How do you hold on to a greasy patch of protein when its rim is crowded with charge? A binder has to cover leucine, methionine and phenylalanine side chains while offering the neighboring arginines and carboxylates something in exchange for the water they lose. That is the problem posed by our site on MraZ, a transcriptional regulator from Actinomycetota. The structures here are computed, and every change in binding is a prediction rather than a measurement.

Here is the target: MARFVGNFEHTLDEKGRLILPSAFRPKLAEGAFITPLDHCLAILPAEEFDRMADRLESQVAAGGVDVNALRHFASQADEVTPDSQGRVRLLPHLRELGGLDRNVIVTGALRRIEIWSPERWNQLGTAGAESLTSAIERGHGLG

And here is our starting minibinder, 65 residues long: SEEQEALLKKLQAKHEYYKNKEQSKNAEIKKKGTGDPALLLASVIAVVQAPFAEDDIEDLEEAMQ

The predicted pose of the binder on its target:
Amino acid sequence: MARFVGNFEHTLDEKGRLILPSAFRPKLAEGAFITPLDHCLAILPAEEFDRMADRLESQVAAGGVDVNALRHFASQADEVTPDSQGRVRLLPHLRELGGLDRNVIVTGALRRIEIWSPERWNQLGTAGAESLTSAIERGHGLG
Amino acid sequence: SEEQEALLKKLQAKHEYYKNKEQSKNAEIKKKGTGDPALLLASVIAVVQAPFAEDDIEDLEEAMQ
């Protein structure tokens, strides 16, 4: 399981490209997916995206999720691979959904990466990725 | 720890919030159909966010043992 930790302040370039922290790049080498969340964007390694997709397909088969919601989820996701400089492009519709401008917060959330506007992070990022990461690391350190 | 237990309660509340939102949006889709892009987006976000909260709860519970 890939594990993403840390909080980084970055900027997007003129083409909407984000330089990933160097520690995150090898974990995305087999491909990754960018999806919108309620207040941010997520970058998922291909394995985590596949796991989430399998969960959604099972819920559709069980009748708990509308198949059109699954189709829409797939249409909103963007498959990416970091380039030779470790950059991924954030498509314009994803930047709009995430409320992103030039300045962004890139943070680890263990199984995923999250990309936040600084404004939304300061308002809503209280019990987010940093708290979860710290709580899990502190639990292991007690051993 | 008290910090881990407090975070667990917040994650459980987040999970319940998105499960309820998922059910509400699914019911709304059944009544109105799928012609509203904003409704479909809200449904997708809720459907995705609930499993993320569940995974975070599981990971924290393992760390607490």

The binder's second helix makes most of the contacts. Its Leu40, Leu41, Val44, Val47, Val48 and Phe52 form a nonpolar face, and farther along, its Asp55, Asp56 and Asp59 pair with target arginines. From the first helix, Tyr18 and Lys21 reach the target's Asp38. We compare each mutant with the best design so far, which we call the reference.

We begin with Tyr18Gly, Lys19Ile, Gln49Arg and Glu58Asp together, a mutant strongly disfavored by the calculation. It has no reliable placement on the target, so we can reason only from the old contacts. Tyr18 hydrogen-bonds to target Asp38, and Gln49 rests against target Leu37 and Asp38, while the other two positions make little or no contact. Glycine removes that hydrogen bond and arginine may crowd the site, but we cannot separate their effects.

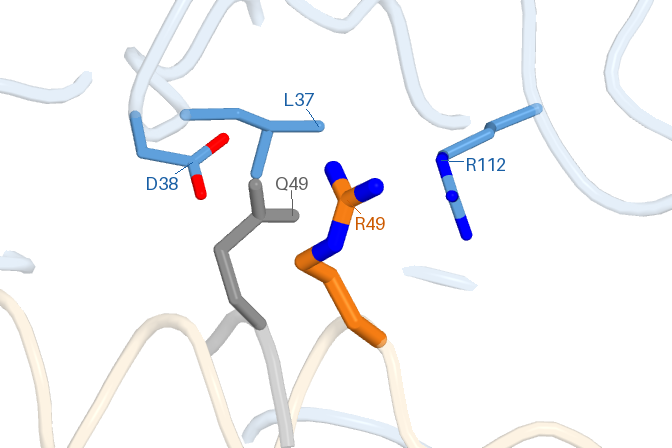
Gln49Arg is shown with the old side chain in gray, the new one in orange, and target Leu37, Asp38 and Arg112 in blue. These views use one predicted model apiece and draw its polar contacts as dashes; the text counts only contacts that most of the models share.

Now take Leu41Ala, which gives a large predicted loss. In the reference, this leucine sits early in the second helix and leans on target Leu97. With alanine, the binder finds no convincing position. A methyl group is probably too short to fill that hydrophobic space.

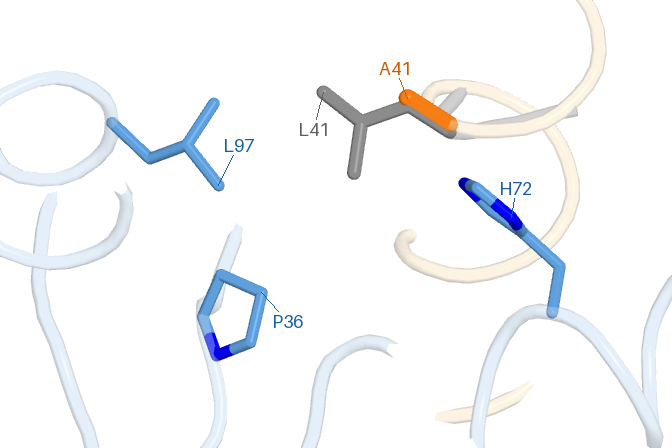
Leu41Ala is laid onto the earlier design's pose, beside target Pro36, His72 and Leu97.

Next door, Leu40Ile is computed to be very unfavorable. Leu40 lies against target His72, and with its isomer the docking becomes uncertain. The two are equally large, so shape is the likely issue: isoleucine branches right beside the backbone, which limits its options in a helix.

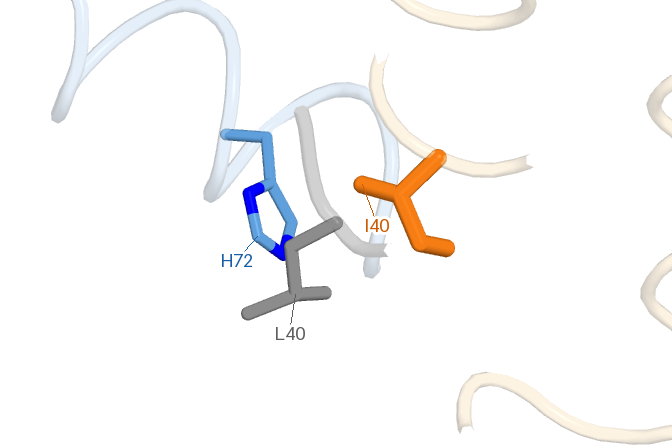
Leu40Ile appears next to target His72.

What about Gln49Asn? The calculation strongly disfavors it. The amide is retained, but on a shorter stem than the one that meets target Leu37 and Asp38, and no dependable complex emerges. Lost reach might matter in this reference, though we have no new contacts to check that against.

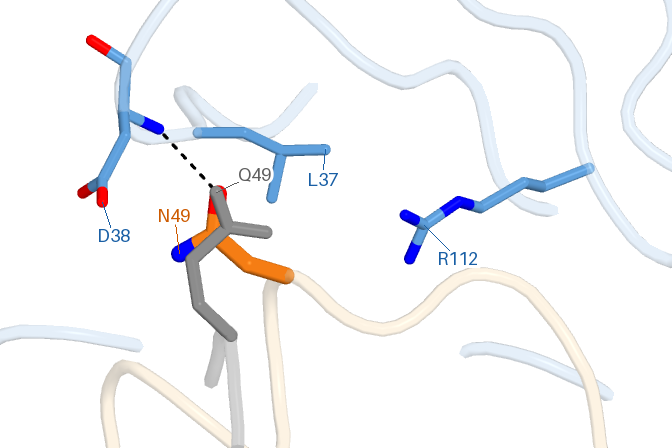
Gln49Asn is drawn with target Leu37, Asp38 and Arg112.

With Asp56Thr we get a large predicted loss. Late in the second helix, threonine still touches target Leu132, but it cannot replace the aspartate's salt bridge to target Arg112. Binder Gln4 also loses its hydrogen bond to the backbone of target Ala135. Some packing appears elsewhere, apparently too little to pay for the missing polar interactions.

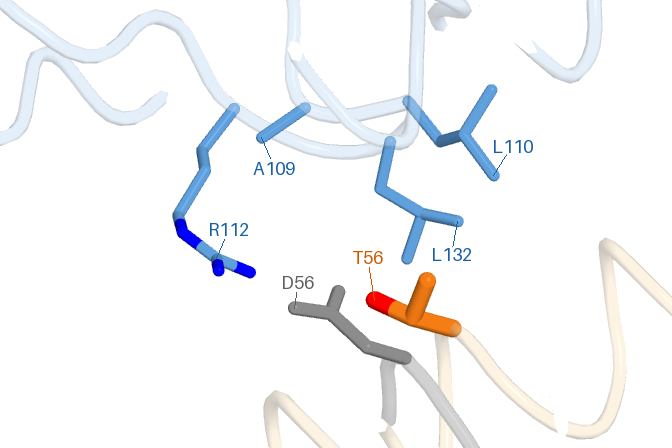
Asp56Thr sits among target Ala109, Leu110, Arg112 and Leu132.

The substitution Ser43His is favored by the calculation. Serine, on the second helix, only grazes target Ala69, whereas the larger imidazole ring settles against target Val65. Nearby packing rearranges too, with binder Leu41 picking up target Phe73 as binder Val48 lets it go. The benefit plausibly comes from covering nonpolar surface that serine cannot reach. His43 becomes part of the reference.

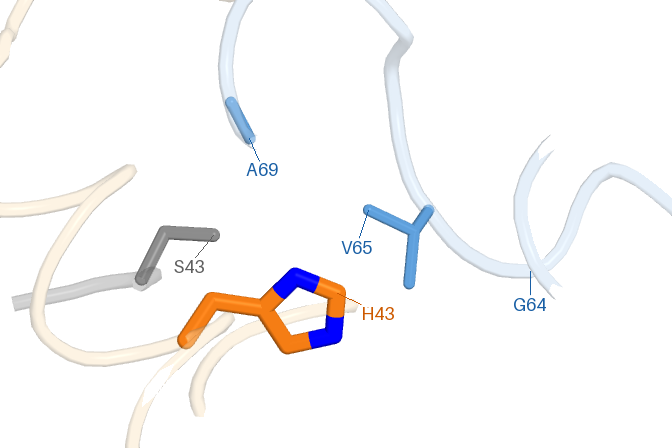
Ser43His is shown with target Gly64, Val65 and Ala69.

Over in the first helix, Asn26Leu brings a predicted gain. Both side chains merely brush target Gly64, and the new contact is elsewhere, between binder Leu41 and target His72, so the contacts explain little. Leucine is a better helix former than asparagine and may steady the binder itself. We carry Leu26 forward with His43.

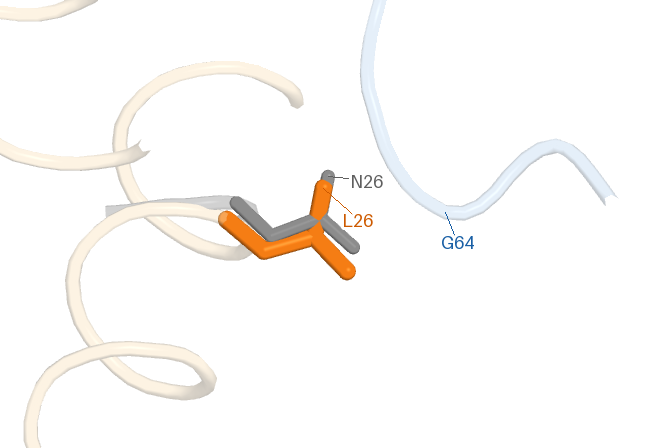
Asn26Leu appears beside target Gly64.

In the loop between the helices, Thr34Pro is computed to be highly unfavorable. Threonine touches target Asp66, while proline touches target Asn68. Farther away, binder Phe52 loses target Met52, and binder Asp55 loses its salt bridge to target Arg51. Although the first helix gains contacts, a stiffer loop may leave the second helix less well seated.

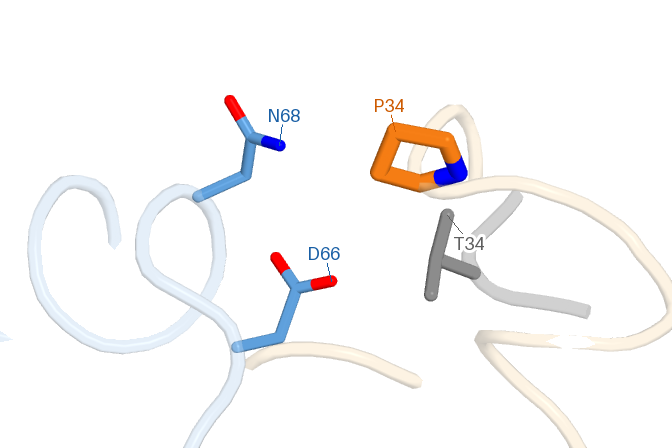
Thr34Pro is drawn with target Asp66 and Asn68.

Now consider Phe52Ile, a large predicted loss. The phenylalanine ring nestles among target Leu37, Leu44, Met52 and Arg112. Isoleucine keeps Leu37 and Arg112 but falls short of Leu44 and Met52. Being hydrophobic seems insufficient here, and the side chain probably needs to extend well into the pocket.

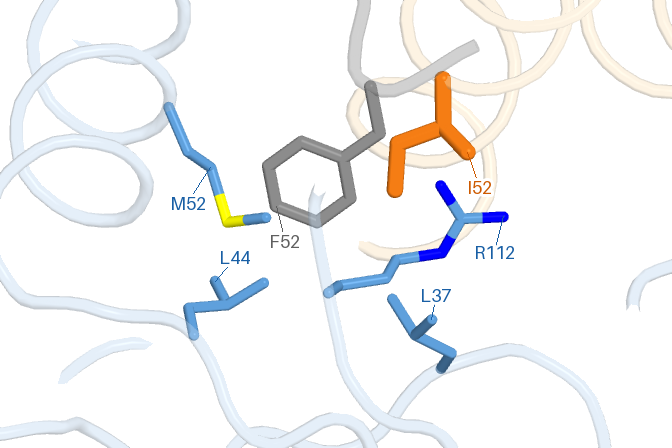
Phe52Ile is surrounded by target Leu37, Leu44, Met52 and Arg112.

The next mutant combines Lys21Val, His43Asn, Phe52Met and Asp55Glu, and is heavily disfavored by the calculation. Valine gives up the salt bridge to target Asp38, and asparagine gives up the packing against target Val65. Methionine, like isoleucine, misses target Leu44 and Met52. Glutamate still pairs with target Arg55 and Arg111, but no longer with Arg51. Each substitution surrenders something, so we cannot single one out.

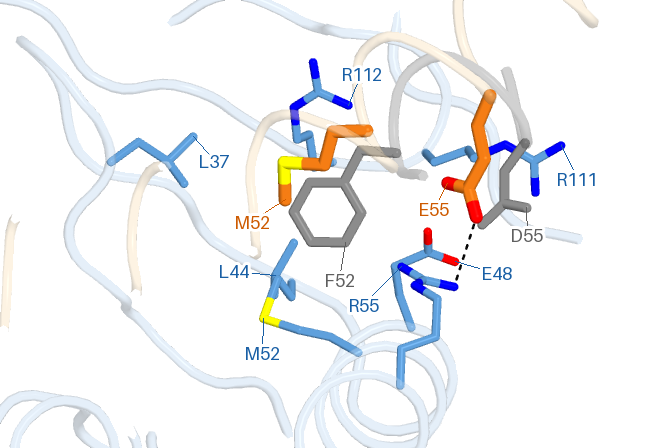
Asp55Glu and Phe52Met are shown with target Leu37, Leu44, Glu48, Met52, Arg55, Arg111 and Arg112.

Val47Thr is computed to be unfavorable. In the middle of the second helix, both residues lie against target Leu56 and Val65, as you might expect from their similar shapes. But threonine puts a hydroxyl where a methyl was, which probably carries a desolvation cost between nonpolar neighbors. Binder His43 also slips off target Val65.

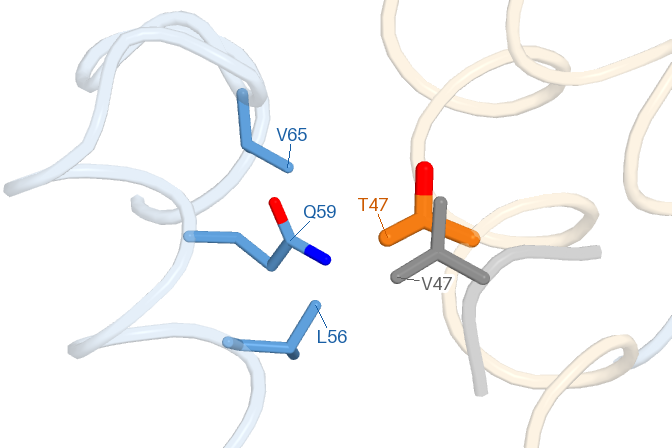
Val47Thr appears with target Leu56, Gln59 and Val65.

Put together Tyr17Arg, Lys21Phe, Leu41Phe and Phe52Leu, and the result is a large predicted loss. Positions 17 and 21 release target Leu132 and Asp38, respectively. The ring at 41 trades target Phe73 for Pro36, and leucine at 52 keeps target Met52 but loses Leu44. The whole binder shifts as well, so the cost may be spread over both helices.

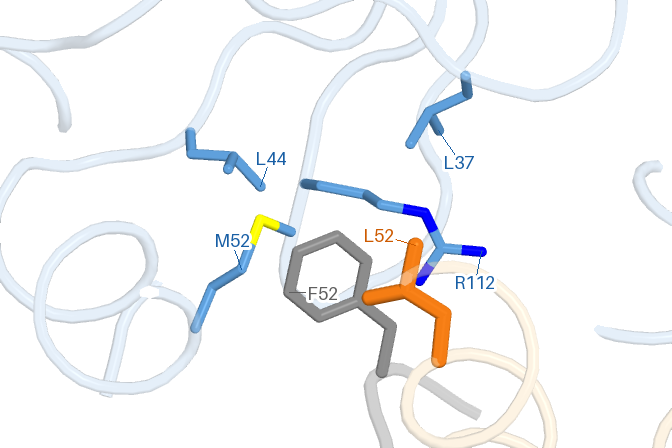
Phe52Leu is drawn among target Leu37, Leu44, Met52 and Arg112.

Lys14Tyr, Leu40Arg, Asp55Ser and Asp56Asn, as a set, are strongly disfavored by the calculation. There is no trustworthy bound arrangement to inspect. In the reference, Lys14 hardly meets the target, Leu40 covers target Asn68 and Ala69, and the two aspartates engage target Arg51, Arg55, Arg111 and Arg112. Neutralizing those acids is a plausible cause, though a charge at position 40 could also contribute.

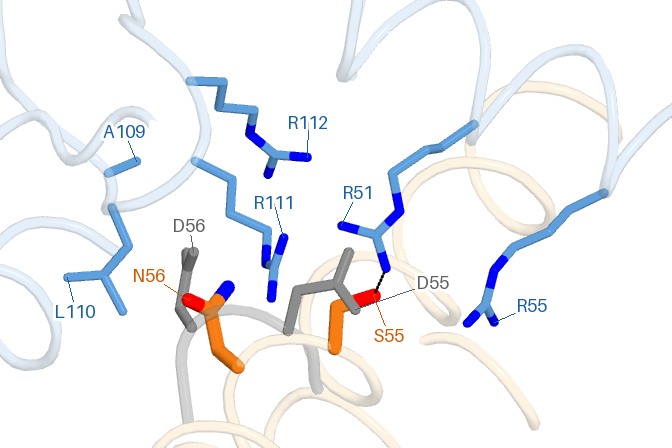
Asp56Asn and Asp55Ser are shown with target Arg51, Arg55, Ala109, Leu110, Arg111 and Arg112.

Next come Thr34Pro, Val47Ala, Gln49Glu and Pro51Leu, which together give a predicted gain. Proline at 51 touches only target Arg55; leucine adds target Leu56 and restores a backbone NH to the helix. Glutamate at 49 keeps glutamine's contact with target Leu37 and its hydrogen bond to the backbone of Asp38, and now also rests against Asp38. Alanine at 47 largely withdraws from target Leu56 and Val65, proline at 34 exchanges target Asp66 for Asn68, and the binder shifts, bringing its Leu26 against target Gly64 and Asp66.

Notice that Thr34Pro, so costly on its own, is accommodated here. Perhaps removing the helical proline changes what the loop can tolerate, but the credit belongs to the group. All four substitutions enter the reference.

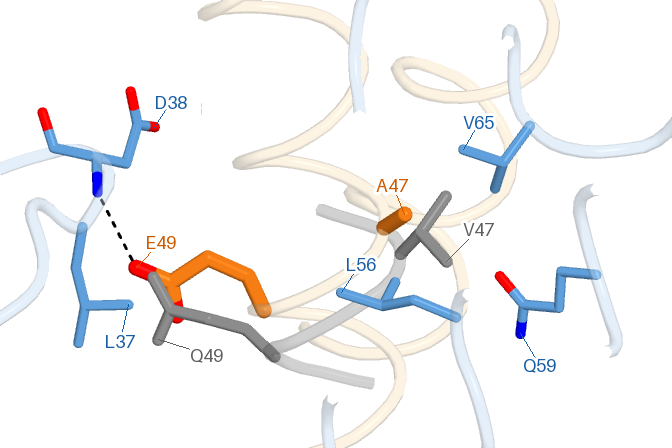
Gln49Glu and Val47Ala appear with target Leu37, Asp38, Leu56, Gln59 and Val65.

On this background we revisit Leu40Ile, and it is computed to be unfavorable. Leucine now spans target Asn68, Ala69 and His72, and isoleucine misses Ala69. Binder Pro37 and Leu41 also come away from His72. Seeing a loss in two backgrounds strengthens the inference that this surface prefers leucine's shape.

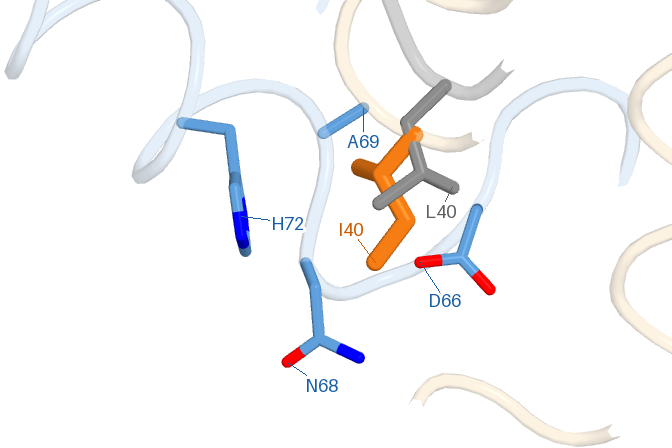
Leu40Ile is drawn beside target Asp66, Asn68, Ala69 and His72.

For Leu26Pro, Leu40Met, Leu51Tyr and Phe52Val together, we find a large predicted loss. Methionine preserves the contacts at 40, and tyrosine even adds hydrogen bonds, including one to target Gln59. However, proline at 26 abandons target Gly64 and Asp66 and may distort the first helix, while valine at 52 retains only target Arg112. The added hydrogen bonds apparently cannot make up for those changes.

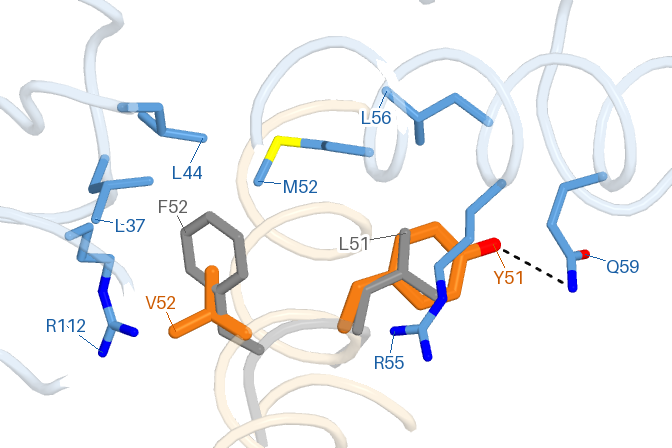
Leu51Tyr and Phe52Val are shown with target Leu37, Leu44, Met52, Arg55, Leu56 and Gln59.

The mutant carrying Tyr17Lys, Lys30Glu, Leu51His and Phe52Leu is computed to be about neutral, so the reference stays. Positions 17 and 30 have no lasting target contact before or after. Histidine at 51 exchanges target Leu56 for Met52 and hydrogen-bonds to target Gln59. Leucine at 52 again loses target Leu44 but holds Met52, which isoleucine, methionine and valine all miss. That may be why it is tolerable in this company, although the other substitutions could be masking a cost.

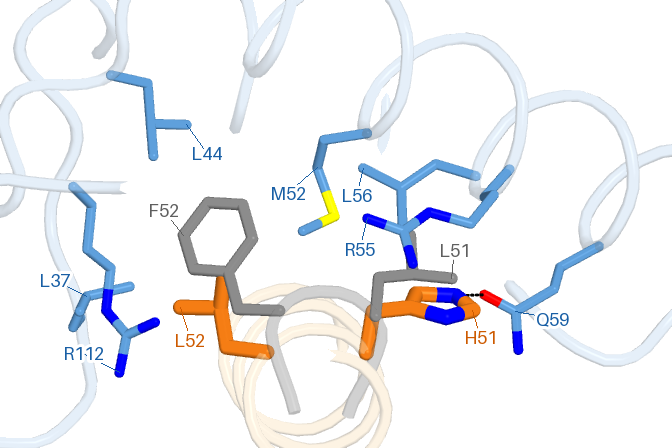
Phe52Leu and Leu51His sit among target Leu37, Leu44, Met52, Arg55, Leu56 and Gln59.

Glu49Asp gives essentially no predicted change, and we keep glutamate. The shorter acid no longer lies against target Asp38, but it retains the hydrogen bond to that residue's backbone and the contact with target Leu37, which binder Val48 now touches too. So length alone is unlikely to explain Gln49Asn; the terminal group or the surrounding design presumably matters.

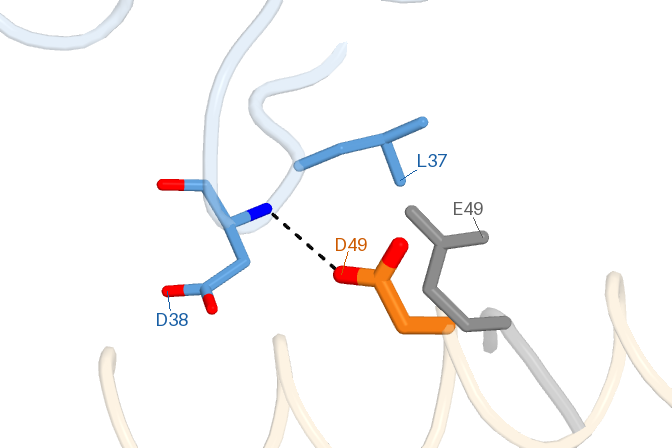
Glu49Asp appears beside target Leu37 and Asp38.

Our best design therefore carries Asn26Leu, Thr34Pro, Ser43His, Val47Ala, Gln49Glu and Pro51Leu. It represents a large predicted gain over the start, and its interface is modelled with confidence.

Here is its sequence: SEEQEALLKKLQAKHEYYKNKEQSKLAEIKKKGPGDPALLLAHVIAAVEALFAEDDIEDLEEAMQ

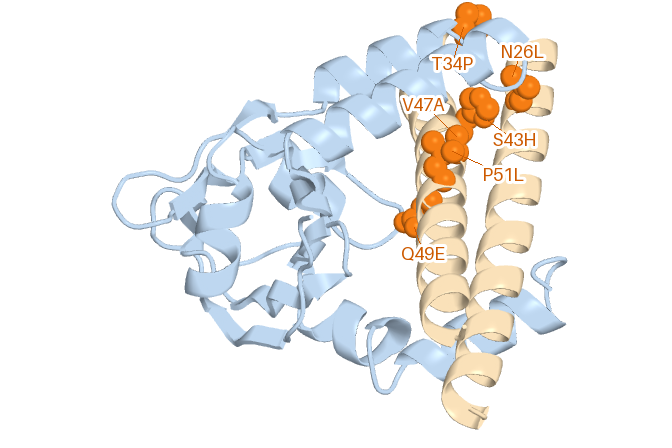
The whole final complex shows the target in pale blue and the binder in pale orange, with side chains that differ from the start as orange spheres.

So what does this target want from a binder? The predictions favor a helix with a closely fitted nonpolar face. That means leucine at 40 against target Asn68, Ala69 and His72, leucine at 41 against target Phe73 and Leu97, and phenylalanine at 52 reaching target Leu44 and Met52. Binder Val44, Ile45 and Val48 complete that face, though no mutant tests them. At the edge, histidine at 43 and leucine at 26 are each favored individually, whereas Pro34, Ala47, Glu49 and Leu51 are supported only as a set.

Around this core, the predictions favor complementary polar groups: aspartates at 55, 56 and 59 facing the target's arginines, with the clearest evidence at 56, and binder Tyr18, Lys21 and residue 49 attending to target Asp38. They argue against shrinking 41, branching close to the backbone at 40 or 52, placing a hydroxyl at 47, and removing the charge at 56. The binder they prefer fills the greasy patch with side chains of matching shape and gives the charged rim its partners.